# A nanobody against an Actinoplanes adenylate cyclase

The surface covered by this nanobody mixes exposed hydrophobic side chains with acidic ones and includes the end of a helix, where backbone groups are open to hydrogen bonding. It belongs to an adenylate cyclase from Actinoplanes, and the sequence shown may be a single domain of that protein.

Target: MQRIEVTEDGFTLTVVEEARYSVFGNEVYPRRTSVTEQPWDDIYRIRLTKVDWWPEEPPRICLEVDLTYGEYFEVTEDAEGFGEAVAEICRQVGVPVPDWTAVPDGGLEIL

Starting nanobody: DVQLQASGGGSVQAGGSLRLSCVASQNVSSFRLLGWYRQVPGSQRERVALIFNNRINYAGSVEGRFTISRDNAKNSIYLQMNNLKPEDSAVYYCRAYRKSDYWGQGTQVTVSS

The two are predicted to dock like this:
Amino acid sequence: MQRIEVTEDGFTLTVVEEARYSVFGNEVYPRRTSVTEQPWDDIYRIRLTKVDWWPEEPPRICLEVDLTYGEYFEVTEDAEGFGEAVAEICRQVGVPVPDWTAVPDGGLEIL
Amino acid sequence: DVQLQASGGGSVQAGGSLRLSCVASQNVSSFRLLGWYRQVPGSQRERVALIFNNRINYAGSVEGRFTISRDNAKNSIYLQMNNLKPEDSAVYYCRAYRKSDYWGQGTQVTVSS
């Protein structure tokens, strides 16, 4: 499970990995929570993209965020707060919130 | 409080050039985002060119024709518009943003065929 929040300071990504149990009920892998903060000063480019990982499912919308040092991260539309995060990005950049159905195969640049 | 004064608009024939200026009452280097936006009546305001974290972003429709620049000593940002087309006609607004959001009053650009 992912959660994304966008504020005046930047991006906060929370990833929660659920605990896993054996067939005997023993915990094999503990629940883990990771929080990553990316300040606006590290952001280079922001796009909406479509990903088609599963042929039986419709394409997913992703937020692709490129960082100034050449790395990037992606957040899928399934993340908690995705819609609110896209809206806040658009508010800060000064562009309208895009129509998800109009996202082209090459992506839609927000920033 | 920051004041932005946009100027440089006017009427020009297609293929012509204009240079827009925006003078800020405070140092423009303190803002995360500086930019030019444009709006025609009945449409949403659209991005034209931005300086974001010292990086430049252009709308596809103006790339190669328009150049945004900044002069920190004069507290100004500029938009050099070359090879103007009738579809470039709009009110152009400058913006400075870092937590607080400041907009100029706009300057009209009219390009006739």
């Amino acid at each position: 499970m992912q959660r994304i929040e966008v504020t005046e300071d930047g991006f906060t990504l929370t990833v929660v990995e659920e605990a896993r149990y054996s067939v005997f009920g023993n915990e094999v892998y503990p629940r883990r929570t990771s929080v990553t903060e990316q300040p606006w000063d590290d952001i280079y480019r922001i796009r909406l993209t479509k990903v088609d990982w599963w042929p039986e499912e419709p394409p997913r919308i992703c937020l692709e965020v490129d960082l100034t040092y050449g790395e990037y991260f992606e957040v899928t539309e399934d993340a908690e707060g995705f819609g609110e995060a896209v809206a806040e990005i658009c508010r800060q950049v000064g562009v309208p919130v895009p129509d998800w159905t109009a996202v082209p195969d090459g992506g839609l640049e927000i920033l | 409080d920051v004041q932005l004064q946009a100027s440089g608009g006017g009427s020009v024939q297609a293929g012509g050039s204009l240079r827009l200026s925006c003078v800020a009452s405070q140092n423009v280097s303190s803002f995360r985002l500086l930019g030019w936006y444009r709006q025609v009546p009945g449409s949403q305001r659209e991005r034209v060119a931005l300086i974001f974290n010292n990086r430049i972003n252009y709308a596809g429709s103006v790339e190669g024709r328009f150049t945004i620049s900044r002069d920190n000593a004069k507290n100004s940002i500029y938009l050099q518009m070359n090879n103007l087309k009738p579809e470039d006609s709009a009110v152009y607004y400058c913006r400075a943003y870092r937590k607080s959001d400041y907009w100029g009053q706009g300057t009209q650009v009219t390009v006739s065929s």

Numbering runs sequentially along each chain and follows no antibody convention. On the target, Trp40, Asp41 and Ile43 form a patch near the strand residues Glu109 to Leu111, and the nanobody's CDR2 lies across this region. CDR1, CDR3 and part of the framework meet the target's Glu8 and a helix that ends in Arg91, Gln92 and Val93, just before Gly94.

All structures and binding outcomes here are computer predictions, with designs compared by a modelled score for the interface and nothing measured. Each round makes substitutions in the working design, the best nanobody so far, and is judged against it.

## Round 1: Asn53Tyr

Asn53, in CDR2, makes a hydrogen bond to the backbone of the target's Trp40. With tyrosine in its place, predicted binding is improved, and Asn53Tyr enters the working design.

The hydrogen bond gives way to a ring resting against Trp40 and Asp41. Elsewhere, the nanobody's Tyr37 gains contact with the target's Val93, and its Arg47 forms a salt bridge with Glu109. Covering an exposed tryptophan with an aromatic ring is probably worth more than the lost bond, and the new framework contacts may add to the gain.

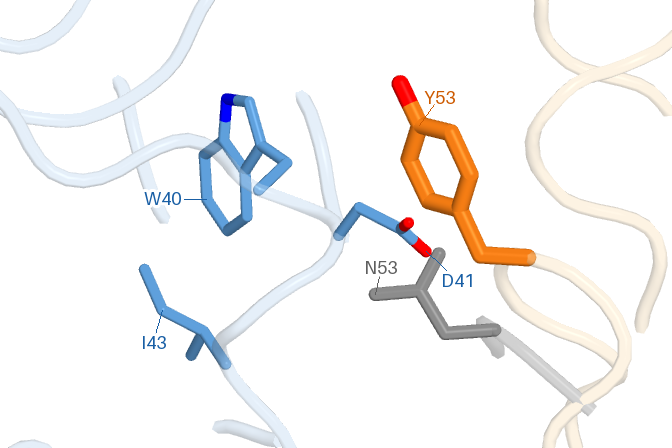
Asn53Tyr beside the target's Trp40, Asp41 and Ile43, with the old side chain in gray, the new one in orange and target residues in blue. Each close-up shows one of several predicted models, with close polar atoms joined by dashes; a bond that most other predictions lack is treated as absent in the text.

## Round 2: Arg32Gln

Arg32, in CDR1, forms a salt bridge with the target's Glu8, lies against Trp40 and hydrogen-bonds to Gln92. Glutamine here is strongly disfavored by the calculation, and the arginine stays.

The model cannot place this variant reliably on the target. Glutamine can still donate hydrogen bonds, but it is shorter and uncharged, so it probably cannot link Glu8 and Gln92 as arginine does.

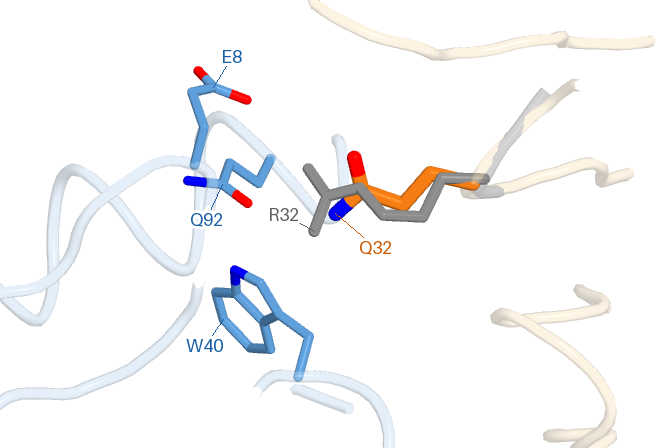
Arg32Gln with the target's Glu8, Trp40 and Gln92.

## Round 3: Arg32Trp

The same arginine, in contact with the target's Glu8, Trp40 and Gln92, now becomes tryptophan. The substitution is predicted to be very harmful and is dropped.

Again no dependable binding arrangement emerges. An indole could in principle lie against Trp40, but it offers Glu8 no countercharge. The failure of both a polar and an aromatic replacement suggests that the site depends on arginine's charge and reach.

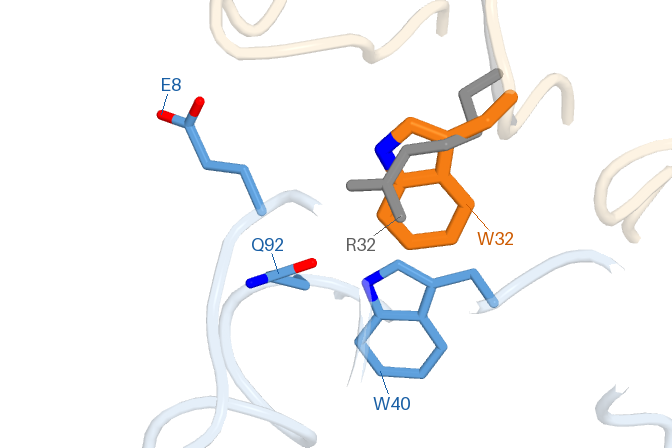
Arg32Trp with the target's Glu8, Trp40 and Gln92.

## Round 4: Arg95Lys

Arg95, in CDR3, hydrogen-bonds to the backbone of the target's Arg91, Gln92 and Val93 and touches Gly94. The lysine variant is far inferior by the score, so Arg95 is retained.

The position of the nanobody becomes uncertain even though the charge is preserved. Carbonyls in the last turn of a helix lack their usual partners, and a broad guanidinium group can serve several at once. Lysine's compact amino group probably cannot cap the helix in the same way.

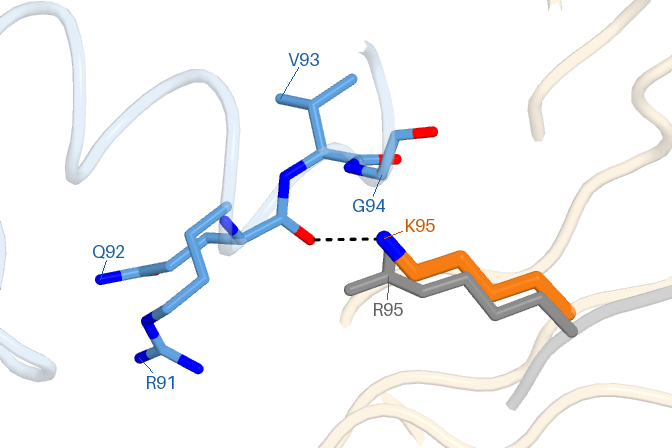
Arg95Lys with the target's Arg91, Gln92, Val93 and Gly94.

## Round 5: Leu34Ile and Tyr53Asn

Leu34, in CDR1, has no lasting contact with the target, while Tyr53 rests on the target's Trp40 and Asp41. Changing them to isoleucine and asparagine reduces predicted binding, and neither change is kept.

Ile34 also stays clear of the target, and Asn53 recovers its hydrogen bond to the Trp40 backbone. The nanobody's Leu33 and Arg55 gain contacts with Val93 and Tyr44, respectively, but the Tyr37 and Arg47 contacts acquired in round 1 disappear. Since this largely reverses that round, loss of the ring is the likely cause, though Ile34 may contribute.

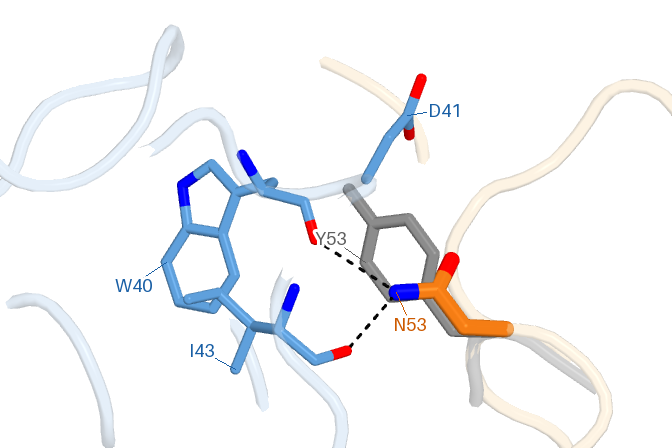
Tyr53Asn with the target's Trp40, Asp41 and Ile43, the old binder laid onto the new pose.

## Round 6: Arg55Tyr and Arg95Val

In the working design, Arg55 of CDR2 hydrogen-bonds to the backbone of the target's Trp40, Asp41 and Ile43, forms a salt bridge with Asp41 and touches Thr68. Arg95 caps the helix at Arg91 to Val93. Replacing them with tyrosine and valine is computed to be highly unfavorable, and both arginines remain.

The model finds no trustworthy complex. Valine has no side-chain donor for the helix end, which could by itself explain the result, so the effect of Tyr55 cannot be separated out.

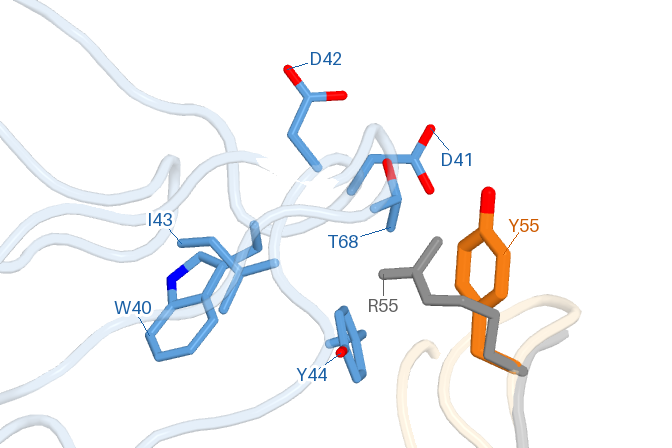
Arg55Tyr with the target's Trp40 to Tyr44 and Thr68, the variant laid onto the earlier design's pose.

## Round 7: Tyr53Arg

Tyr53, whose ring covers the target's Trp40 and Asp41, becomes arginine. Predicted binding is sharply reduced, and tyrosine keeps its place.

Pairing with Asp41 might seem possible, yet the variant has no well-defined placement. Arg55 already engages that aspartate, and a flexible, charged side chain may be a poor cover for Trp40.

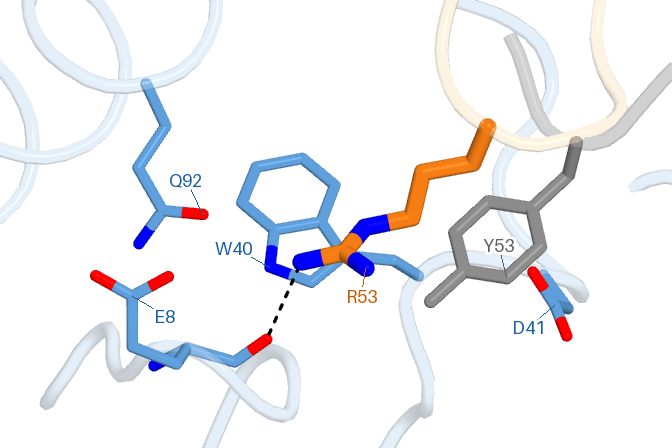
Tyr53Arg with the target's Glu8, Trp40, Asp41 and Gln92.

## Round 8: Asn54Asp and Ser100Asp

Neither Asn54 in CDR2 nor Ser100 in CDR3 touches the target consistently. Turning both into aspartate is favored by the calculation, and the pair joins the working design.

Asp100 makes no regular contact either. Asp54 brings a like charge near the target's Asp41, and the nanobody's Arg55 loses its bond to the Trp40 backbone. These contacts do not explain the gain, and neither substitution can be credited alone.

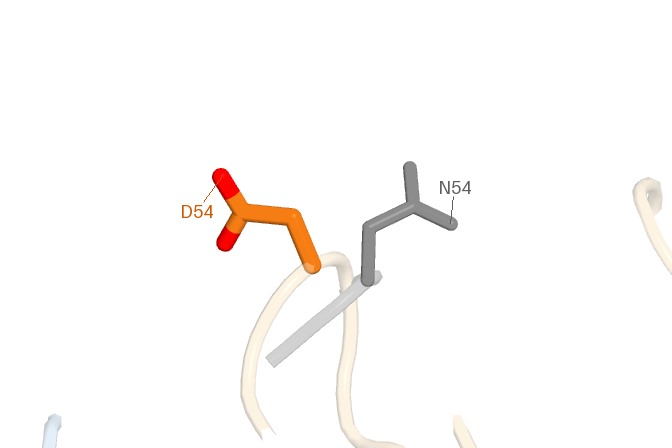
Asn54Asp, with no target residue close enough to be drawn.

## Round 9: Arg95Asp

Arg95, still bonded to the backbone of the target's Arg91, Gln92 and Val93, is changed to aspartate. This is predicted to be severely harmful and is not carried forward.

The model no longer settles on a way of binding. A short carboxylate cannot donate hydrogen bonds to carbonyls, and the partial negative charge at a helix's C-terminal end should repel it. As with lysine, the guanidinium cap is missing.

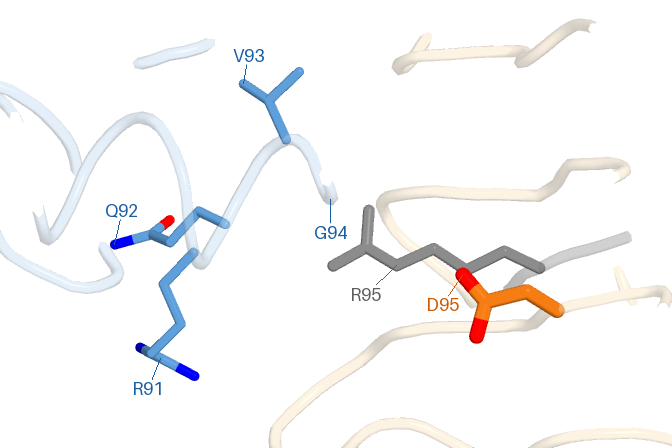
Arg95Asp with the target's Arg91, Gln92, Val93 and Gly94.

## Round 10: Phe52Leu and Tyr53Phe

Phe52, in CDR2, sits against the target's Trp40 and Leu111, and Tyr53 against Trp40 and Asp41. With leucine and phenylalanine at these positions, predicted binding is essentially unchanged, and the working design stands.

Leu52 only grazes Trp40, Ile43 and Leu111, while Phe53 keeps the tyrosine's contacts. The nanobody's Arg47 reaches Leu111, its Arg55 regains the Trp40 backbone bond and lies closer against Asp41, and Asp54 is no longer near that like charge. The hydroxyl at position 53 appears dispensable, although these adjustments may be offsetting a looser fit at 52.

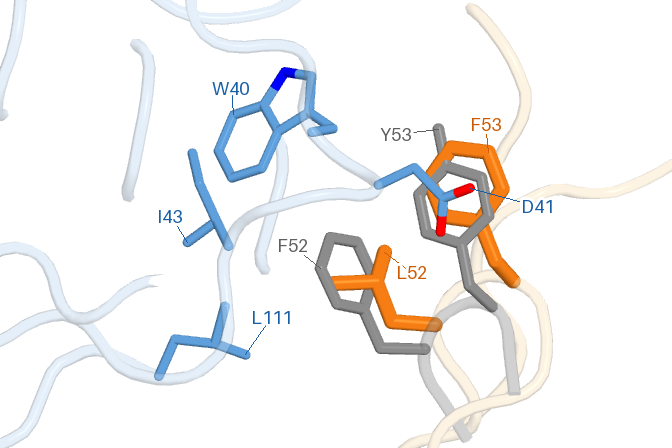
Phe52Leu and Tyr53Phe with the target's Trp40, Asp41, Ile43 and Leu111.

## Round 11: Arg55Asn

Arg55 bonds to the backbone of the target's Asp41 and Ile43, pairs with the Asp41 carboxylate and touches Thr68. The asparagine variant is inferior by the score and is set aside.

Asn55 merely brushes Ile43, Tyr44 and Thr68, and the nanobody's Arg47 loses some contact with Glu109. A short, neutral amide apparently cannot replace the salt bridge and backbone bonds. The complex still forms in the model, so the penalty is milder than at Arg32 or Arg95.

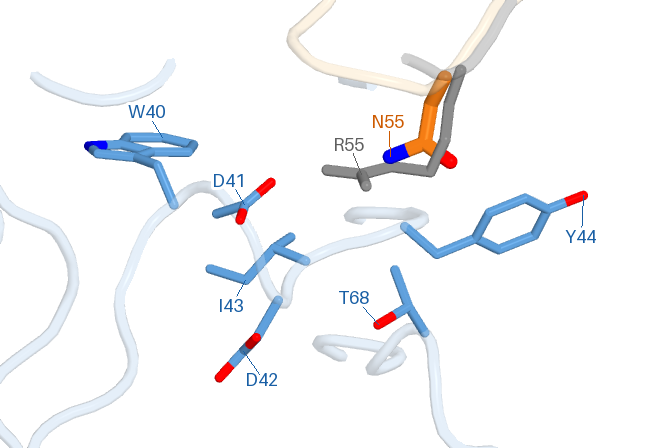
Arg55Asn with the target's Trp40 to Tyr44 and Thr68.

## Round 12: Tyr53Asp

Aspartate now replaces the Tyr53 ring that lies on the target's Trp40 and Asp41. The calculation heavily disfavors it, and Tyr53 stays.

No reliable complex is predicted. Aspartate would leave Trp40 less covered and put a negative charge beside Asp41. Since arginine also fares badly and asparagine is only second best, the position seems to prefer an uncharged ring.

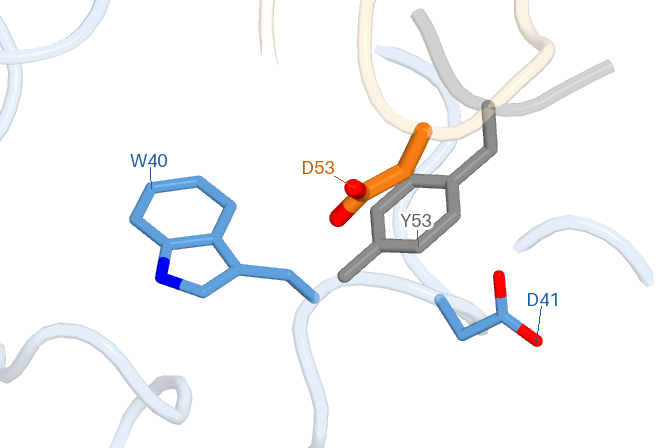
Tyr53Asp with the target's Trp40 and Asp41.

## Round 13: Phe52Val and Arg95His

Phe52 contacts the target's Trp40 and Leu111, and Arg95 holds the backbone at the helix end. Substituting valine and histidine greatly reduces predicted binding, and both are discarded.

The nanobody cannot be positioned with any certainty. Histidine is shorter than arginine and mostly neutral, so it probably makes a poor cap. Valine may also leave a gap, but this pair cannot show that.

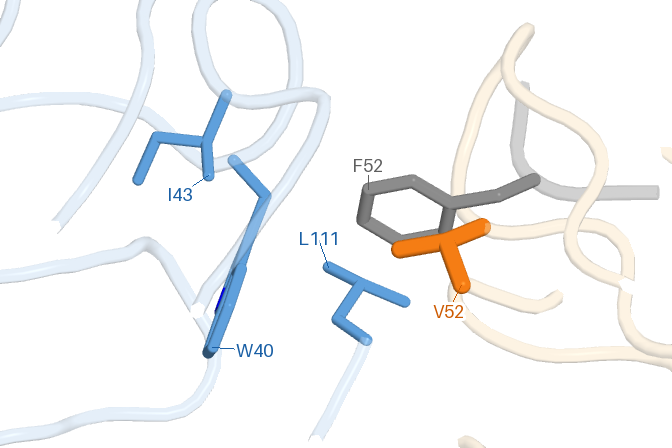
Phe52Val with the target's Trp40, Ile43 and Leu111.

## Round 14: Tyr97Phe

Tyr97, in CDR3, hydrogen-bonds to the target's Glu8 and Arg91 and leans on Gln92. Changing it to phenylalanine is predicted to be harmless but brings no clear gain, so the working design keeps tyrosine.

Phe97 gives up the hydrogen bonds and rests against Arg91 and Gln92, while the nanobody's Arg95 regains contact with Gly94. The hydroxyl's bonds may be worth little because water can supply similar ones, or the added packing may compensate.

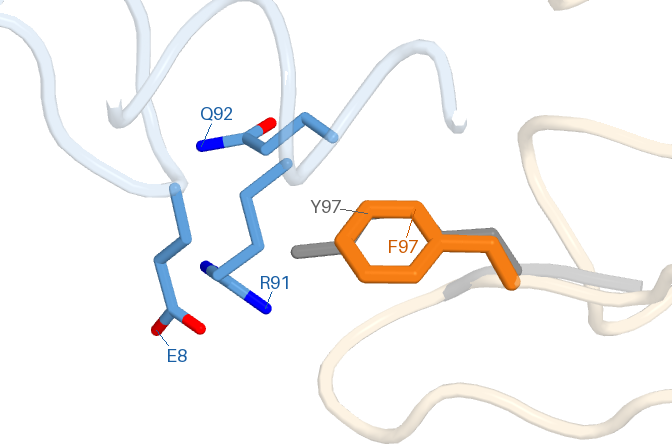
Tyr97Phe with the target's Glu8, Arg91 and Gln92.

## Round 15: Arg95Phe and Tyr97Asp

Arg95 caps the target's helix, and Tyr97 contacts its Glu8, Arg91 and Gln92. Phenylalanine and aspartate in their places are computed to be very unfavorable, and neither is adopted.

The model gives no convincing arrangement. Phenylalanine cannot hydrogen-bond to the helix end, in keeping with the other losses at position 95. Asp97 removes a ring and could repel Glu8, but its share of the penalty is unknown.

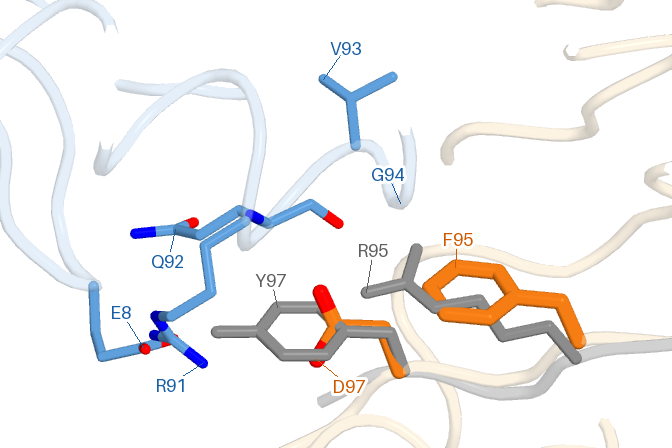
Arg95Phe and Tyr97Asp with the target's Glu8 and Arg91 to Gly94, the variant laid onto the earlier design's pose.

## Round 16: Arg98Glu

Arg98, in CDR3, has no persistent contact with the target. Reversing its charge with glutamate is predicted to be helpful, and Arg98Glu is taken into the working design.

Glu98 also makes no lasting contact. The nanobody's Leu33 now touches the target's Val93, while its Arg32 loses contact with Trp40. An indirect effect on the loops is possible, but the contacts give no clear reason for the improvement.

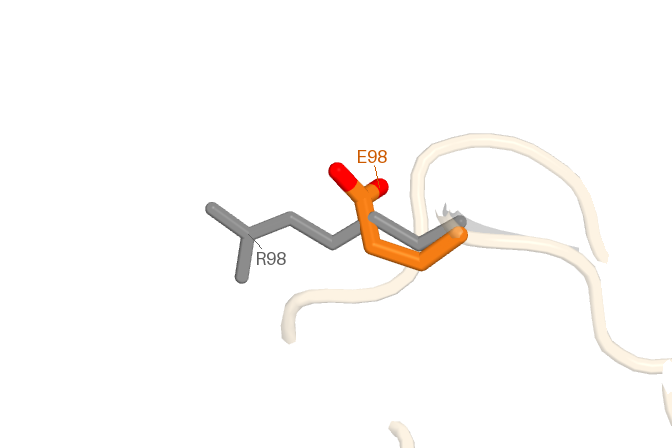
Arg98Glu, with no target residue near enough to be drawn.

## The resulting design

The best design carries Asn53Tyr, Asn54Asp, Arg98Glu and Ser100Asp. It is far superior to the starting nanobody by the score, and its interface is predicted with confidence.

Final nanobody: DVQLQASGGGSVQAGGSLRLSCVASQNVSSFRLLGWYRQVPGSQRERVALIFYDRINYAGSVEGRFTISRDNAKNSIYLQMNNLKPEDSAVYYCRAYEKDDYWGQGTQVTVSS

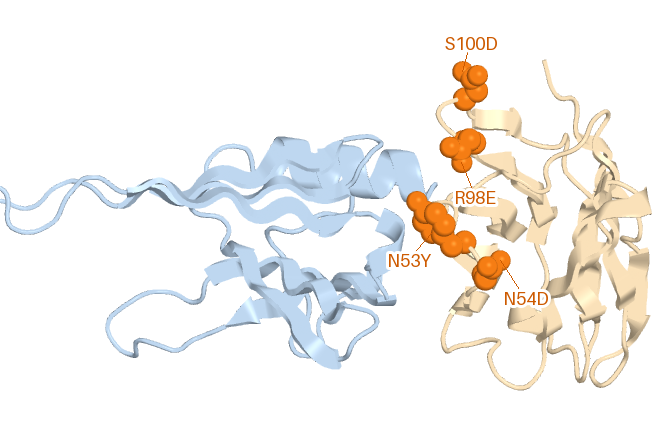
The whole final complex, with the target in pale blue, the binder in pale orange and side chains that differ from the start as orange spheres.

## What this target wants from a binder

The predictions favor arginines that engage the target's acidic side chains and open backbone. The nanobody's Arg95 caps the helix at Arg91 to Val93, and even lysine cannot replace it. Arg32 links the target's Glu8 and Gln92, while Arg55 makes a valuable but less critical attachment at Asp41 and Ile43. Framework residues support these, with Arg47 on the target's Glu109 and Tyr37 on Val93, although neither was varied.

Over the target's Trp40, the calculation favors an uncharged aromatic ring at nanobody position 53, with a hydrophobic neighbor at 52 facing Leu111. Position 97 accepts either tyrosine or phenylalanine against Gln92. Acidic residues at 98, and at 54 and 100 together, improve predicted binding for reasons that remain unclear, so they offer no general rule about charge. The changes to avoid, on these predictions, are replacing Arg32, Arg55 or Arg95 and placing a charge of either sign at position 53.